A leucine in one of the target's helices lay at the centre of the site, with the starting nanobody packed against it and hydrogen-bonded to its backbone. The target was a DNA repair protein from Pasteurella multocida, possibly just one domain of it. All structures and binding changes here came from computer prediction, and none was measured at the bench.

Target sequence: MFIQNLNKEQQSAFLFLAQELIKADGTLEKAEVAILETLKQQTFPDTTEKEIALDKLPQVFNTKIATNSALLELIAIAHADEQYHENEKSLISTYAQAFNVNQDTLFLLETWVKKQIELSKEAMQLLNQ

Starting nanobody: QVQLQESGGGLVQAGGSLKLSCTASGLTFSIARMGWFRQIARKKREFVASIFADGAIINYLDSVKGRFIISRDDAKNTLYLQMNSLKPEDTAVYYCAASTRISFKNFESEFSYWGQGTQVTVSS

The two are predicted to dock like this:
């Protein structure tokens, strides 16, 4: 749970980044709205998405912890629907570039998310024994 | 201050080619989605092509698909439009546009920065 590392302004911007990532392969559907509501439950009360331009991201996410927390959550969202589409890949790459996160760091963050997904799959196999 | 400057327009015979360029300043070009729009006389500007910051997502107006090629050179802060097999209906003022909005839509309103345009005239 990395959303808790963000302040309220950062959480509002994060919700917008997440919304656009979820919309990347089409319009919002009922399942995608449910994902956004689940994310909102992890934010401070009355936090709502607020649009932010790419060139303003470093001013709002002004620490490495805030930046990497946001990216880890966004990468996890991109993998949640079992399809990591080209639009989602492109947007994650663009977010990382706007955050001034280099490709080596982005690779480490993506690798960590993949390991968490594999651990979750192993847990589900164990639960079905 | 963001400035976009188009060049490369002119007169060409039908079936010919032109290459448009757009240089950008005052913009973090590497994170911007870039696009080309055109305005045919007395009509609204219409979307022609766009290219995302990473170059992976490219969109074209259906009538130019296969004839026009959008590309970008981030080292030179320059956007290009190679126009092949030109037709008289391609005659328009061509505008360079840029956006730092997070959106996949290609409506005119999604782009915040605009050049002054360059005339392309295709004679039969």
């Amino acid at each position: 749970m990395f959303i808790q590392n963000l302040n309220k302004e950062q959480q509002s911007a994060f919700l917008f980044l997440a919304q656009e990532l979820i919309k990347a392969d089409g319009t919002l559907e009922k399942a995608e709205v449910a994902i956004l509501e689940t994310l909102k439950q992890q934010t401070f009360p009355d936090t709502t998405e607020k649009e932010i331009a790419l060139d303003k991201l470093p001013q709002v996410f002004n620490t490495k912890i805030a930046t990497n927390s946001a990216l880890l959550e966004l990468i996890a969202i991109a993998h949640a629907d079992e399809q990591y589409h080209e639009n989602e890949k492109s947007l994650i790459s663009t977010y990382a570039q706007a955050f001034n996160v280099n490709q080596d760091t982005l690779f480490l963050l993506e690798t960590w998310v993949k390991k968490q997904i594999e651990l979750s799959k192993e847990a589900m196999q164990l639960l079905n024994q | 201050q963001v400035q976009l400057q188009e060049s490369g327009g002119g007169l060409v015979q039908a079936g010919g080619s032109l290459k448009l360029s757009c240089t950008a300043s005052g913009l973090t070009f590497s994170i911007a989605r870039m696009g080309w729009f055109r305005q045919i006389a007395r009509k609204k500007r219409e979307f022609v092509a766009s290219i995302f910051a990473d170059g992976a997502i490219i969109n074209y107006l259906d009538s130019v698909k296969g004839r026009f090629i959008i590309s970008r050179d981030d080292a030179k802060n320059t956007l290009y439009l190679q126009m092949n097999s030109l037709k008289p209906e391609d005659t328009a003022v061509y505008y360079c546009a840029a956006s730092t909005r997070i959106s996949f839509k290609n409506f005119e309103s999604e782009f915040s920065y605009w050049g002054q345009g360059t005339q392309v005239t295709v004679s039969s």

Residues were numbered sequentially along each chain, not by an antibody scheme, making that central leucine the target's L54. Each mutant carried one replacement in the nanobody and was compared with the running best, initially the starting design.

The first mutant was I102V, in CDR3, where the isoleucine packed against target F16, E20, L54, L91 and Y95. Predicted binding stayed about level, and the starting design remained the running best. Valine reached all the same residues, which suggested that this largely hydrophobic pocket could be served by a branched side chain one carbon smaller.

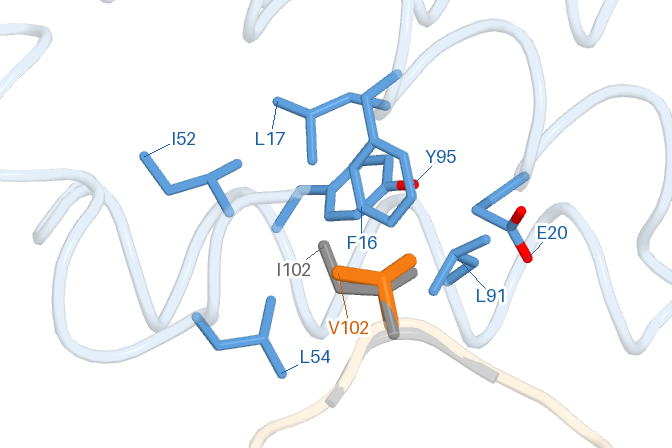
I102V among target F16, E20, L54, L91 and Y95, with the old side chain gray, the new one orange and target residues blue. Throughout, dashed lines are the polar contacts of just the one model drawn; the text counts only contacts that most of the models share.

S103D replaced the next CDR3 residue, a serine that only grazed target E20. The result was a large predicted loss, and serine stayed. The mutant could not be placed on the target with confidence. Repulsion between aspartate and E20 may have contributed, as may a more general need for a small, neutral residue at this point in the loop.

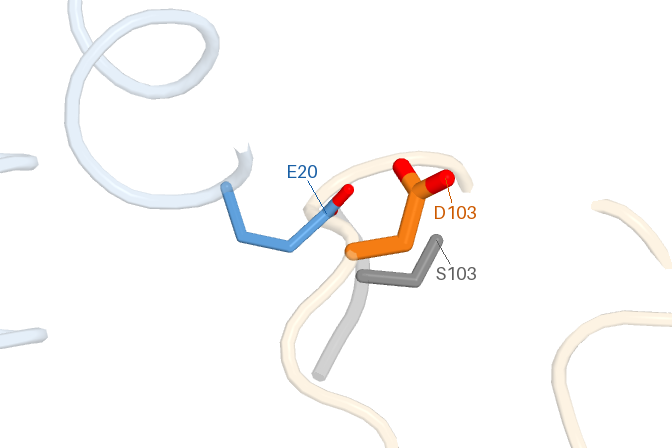
S103D beside target E20.

In CDR2, A53V enlarged a nanobody alanine that was in marginal contact with target T94. It came out as a predicted loss and was dropped. No reliable binding geometry emerged, so crowding by the extra methyl groups, against the target or within the nanobody, was only a guess.

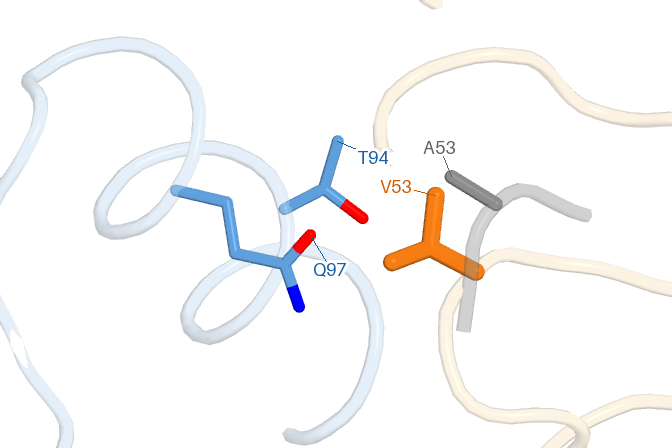
A53V near target T94 and Q97.

T100L altered the CDR3 threonine that made a backbone-to-backbone hydrogen bond with target L54 and packed on target D55. This mutant gave a predicted gain and became the running best. Leucine kept both interactions and found no new partner, so the contacts did not explain the improvement. Its longer, nonpolar side chain may have covered that surface better or steadied the loop.

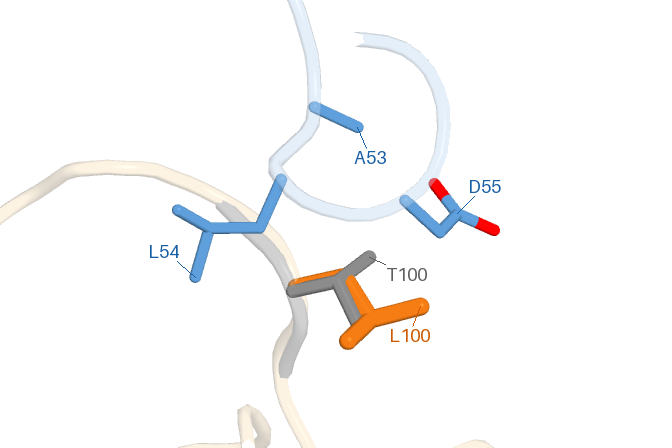
T100L alongside target A53, L54 and D55.

R101K exchanged one positive side chain for another in CDR3, where the arginine formed a salt bridge with target E51. A predicted loss followed, and arginine was retained. Lysine merely brushed target E51 and L54, and although nanobody I57 picked up packing on target E86, the salt bridge was gone. Charge alone seemed insufficient, with arginine's reach and broad guanidinium group probably needed to engage the glutamate.

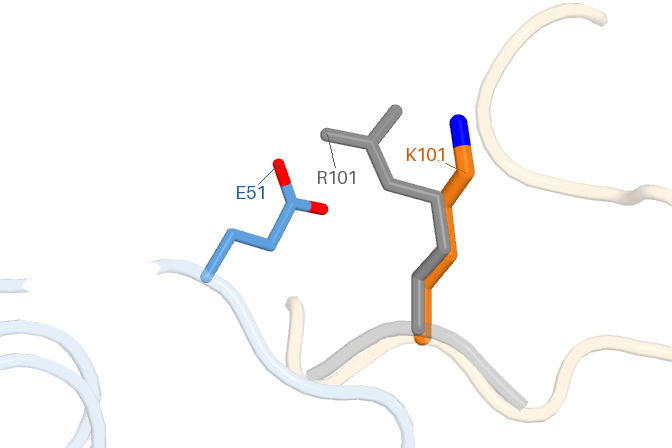
R101K with target E51.

S103R put a long, positive side chain in place of the CDR3 serine at the fringe of target E20. The predicted loss was large, and the mutant was set aside. The new arginine did form a salt bridge, but with target E51, already the partner of nanobody R101. Since both charges had now fared badly here, the likelier reading was that the loop needed a small, uncharged residue to hold its shape.

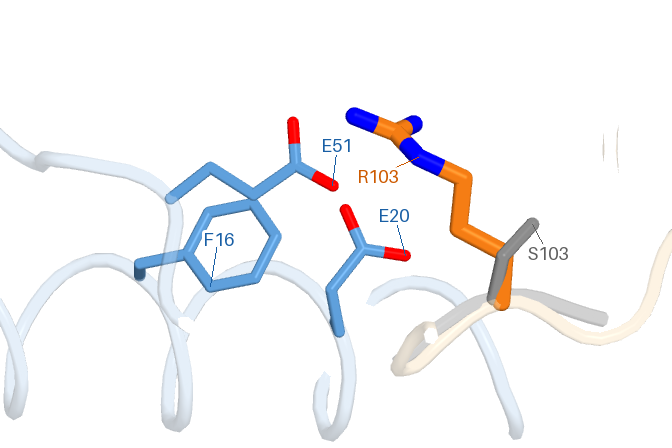
S103R with target F16, E20 and E51.

I102Y introduced an aromatic ring at the CDR3 isoleucine, which in the running best lay against target F16, E20, L54 and Y95. It produced a large predicted loss, so isoleucine stayed. The complex had no dependable modelled arrangement. Taken with the tolerance for valine, this pointed to a pocket suited to compact aliphatic groups and too tight for tyrosine and its hydroxyl.

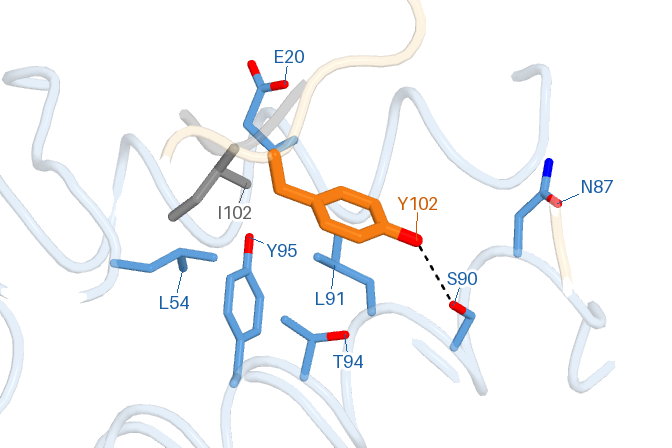
I102Y amid target E20, L54, L91, T94 and Y95.

F104R changed the CDR3 phenylalanine that rested on target A24, N87 and L91. Predicted binding was essentially unchanged, and the replacement was not carried forward. Arginine hydrogen-bonded to the backbone of target N87 and to target S90, while nanobody I102 gained packing on target I52. These interactions apparently made up for the lost ring, as might happen where a nonpolar patch borders polar groups.

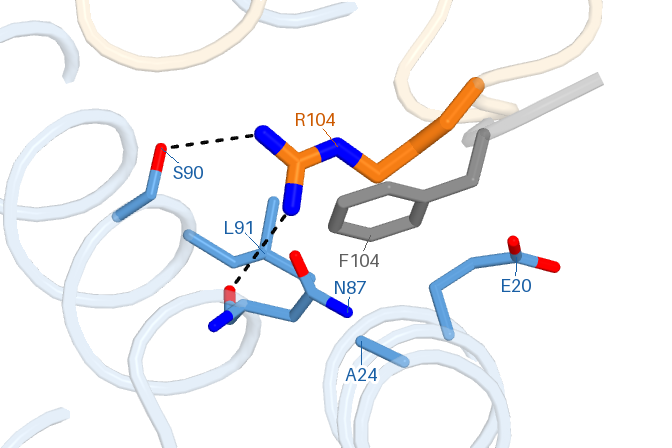
F104R near target A24, N87, S90 and L91.

A56K lengthened a CDR2 alanine that made only glancing contact with target E86. The outcome was a predicted gain, and this mutant, which also carried T100L, took over as the running best. Lysine's contact with E86 was still faint, with no salt bridge to account for the result. A longer-range attraction to this acidic part of the target was plausible.

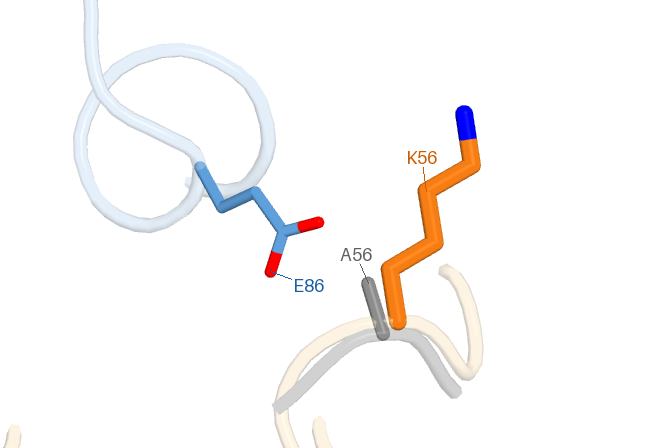
A56K beside target E86.

T28R, in CDR1, replaced a threonine that had no consistent contact with the target. It brought a predicted gain and joined T100L and A56K in the running best. The arginine hydrogen-bonded to the backbone of target Q97 and A98, packed on A98 and also hydrogen-bonded to target N100. Those residues lay where a helix gave way to a loop. Helix ends expose carbonyl oxygens, which probably suited a long, positive hydrogen-bond donor.

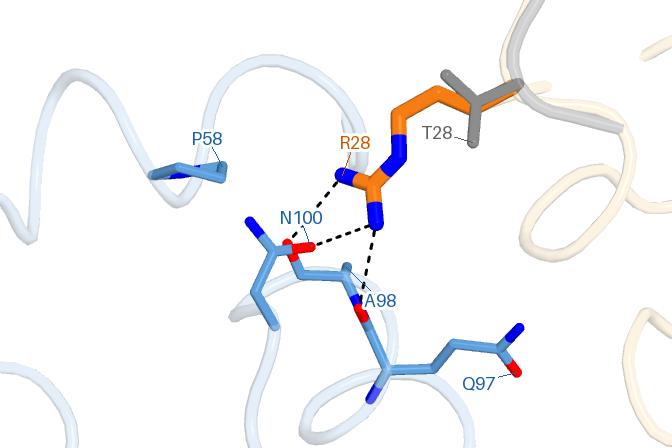
T28R with target P58, Q97, A98 and N100.

I31N swapped in a polar amide for the CDR1 isoleucine that packed on target L54, D55, Q97 and A98. The mutant showed a large predicted loss and was discarded. Its position on the target was too uncertain to read contacts from. Isoleucine had spanned two stretches of the target chain, and asparagine, though similar in size, was presumably a poor match for the nonpolar surface between them.

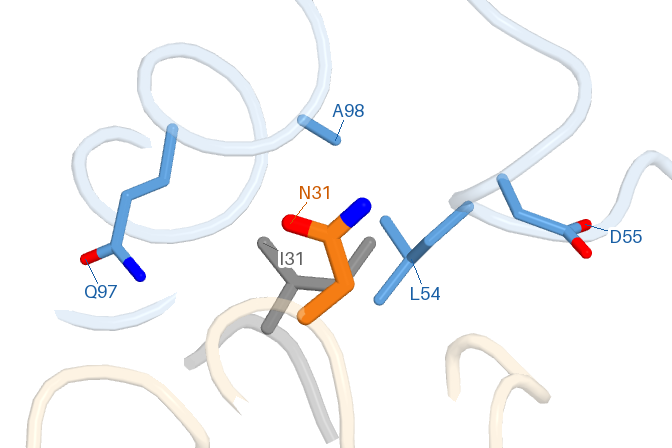
I31N among target L54, D55, Q97 and A98.

I57Y was made in CDR2, at an isoleucine lying against target N87 and S90. A predicted loss left the running best as it was. Tyrosine still packed on N87 but no longer on S90. The flat, rigid ring seemed less able than the compact isoleucine to settle against both residues of that helical turn.

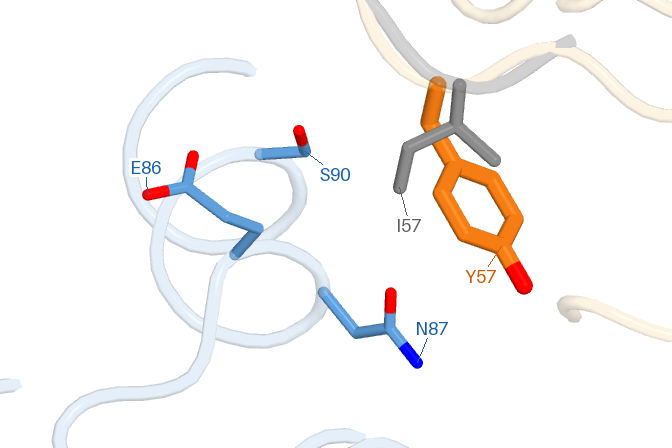
I57Y near target E86, N87 and S90.

D54Y replaced the nanobody's CDR2 aspartate, which hydrogen-bonded to target S90 and packed against it. This registered as a predicted loss, and aspartate was kept. Tyrosine reached farther along the helix, packing on target S93 and hydrogen-bonding to its backbone and to target Q97. Elsewhere, nanobody K56 came to pack on target E86, while nanobody I31 lost its contact with target D55. The new interactions apparently did not repay the loss of the short link to S90 and the accompanying shift in fit.

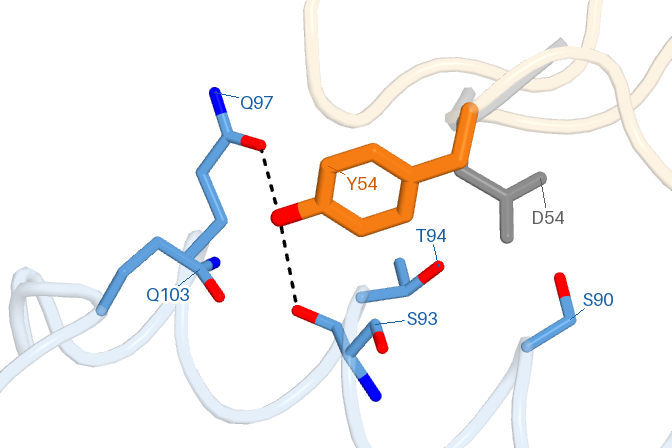
D54Y with target S90, S93, T94 and Q97.

L100I substituted an isomer for the CDR3 leucine, which bonded backbone to backbone with target L54 and packed on target D55. A large predicted loss resulted, and leucine stayed. Isoleucine preserved both interactions and added packing on target A53, but nanobody R28 stopped packing on target A98. These modest differences hardly explained so large a drop. Branching next to the backbone, shared with the original threonine, may have been unfavorable here, and more so with isoleucine's greater bulk.

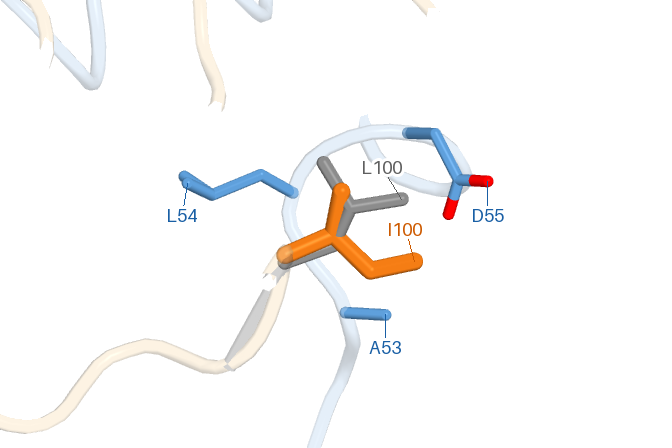
L100I alongside target A53, L54 and D55.

S30D placed a carboxylate at the CDR1 serine that hydrogen-bonded to target Q97. There was no appreciable predicted change, so serine remained. Aspartate kept the hydrogen bond and added packing on Q97. A glutamine amide can both donate and accept hydrogen bonds, which probably let it pair with either residue.

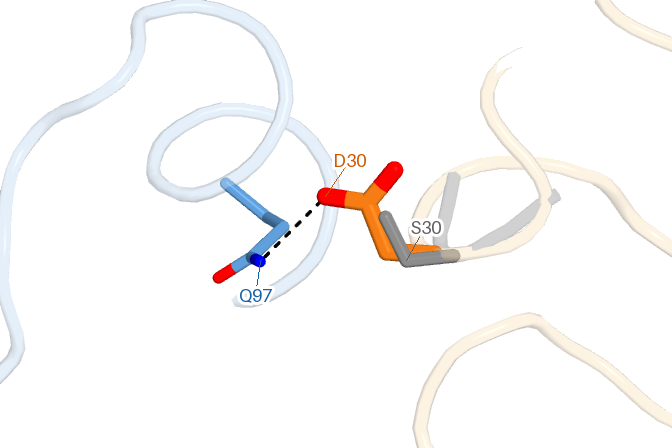
S30D beside target Q97.

The best design overall carried T28R, A56K and T100L. It showed a large predicted gain over the starting nanobody, and its interface was modelled with confidence.

Final nanobody: QVQLQESGGGLVQAGGSLKLSCTASGLRFSIARMGWFRQIARKKREFVASIFADGKIINYLDSVKGRFIISRDDAKNTLYLQMNSLKPEDTAVYYCAASLRISFKNFESEFSYWGQGTQVTVSS

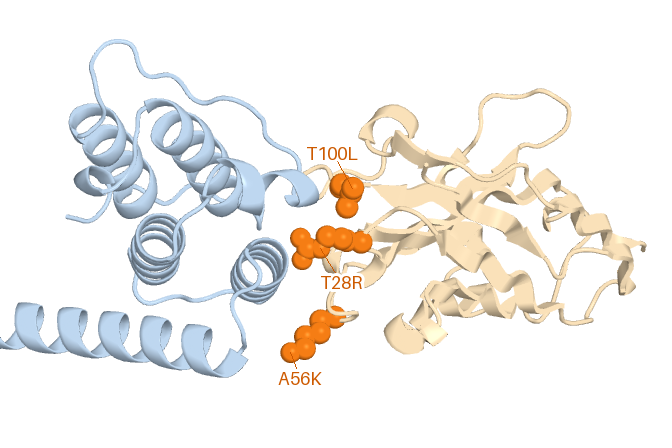
The whole final complex, with the target pale blue, the nanobody pale orange and the side chains that differ from the start as orange spheres.

Taken together, the predictions favored a binder built around the hydrophobic surface at target L54. That meant isoleucine or valine at nanobody position 102 for the pocket lined by target F16, L91 and Y95, isoleucine at 31 between target L54 and A98, and leucine specifically at 100, where the backbones paired. Around this core they favored arginine at nanobody position 101 for target E51, arginine at 28 for the helix end at target Q97 and A98, and lysine at 56 near target E86. Target S90 was best served by aspartate at nanobody position 54 and isoleucine at 57. There was more freedom at 104, which accepted phenylalanine or arginine, and at 30, which accepted serine or aspartate.

The predictions disfavored tyrosine at nanobody positions 54, 57 and 102, asparagine at 31, and larger residues in place of the nanobody's A53 and S103, with either charge costly at 103. Even the conservative-looking R101K and L100I were predicted losses, so side-chain shape appeared to matter to this target as much as charge or hydrophobicity.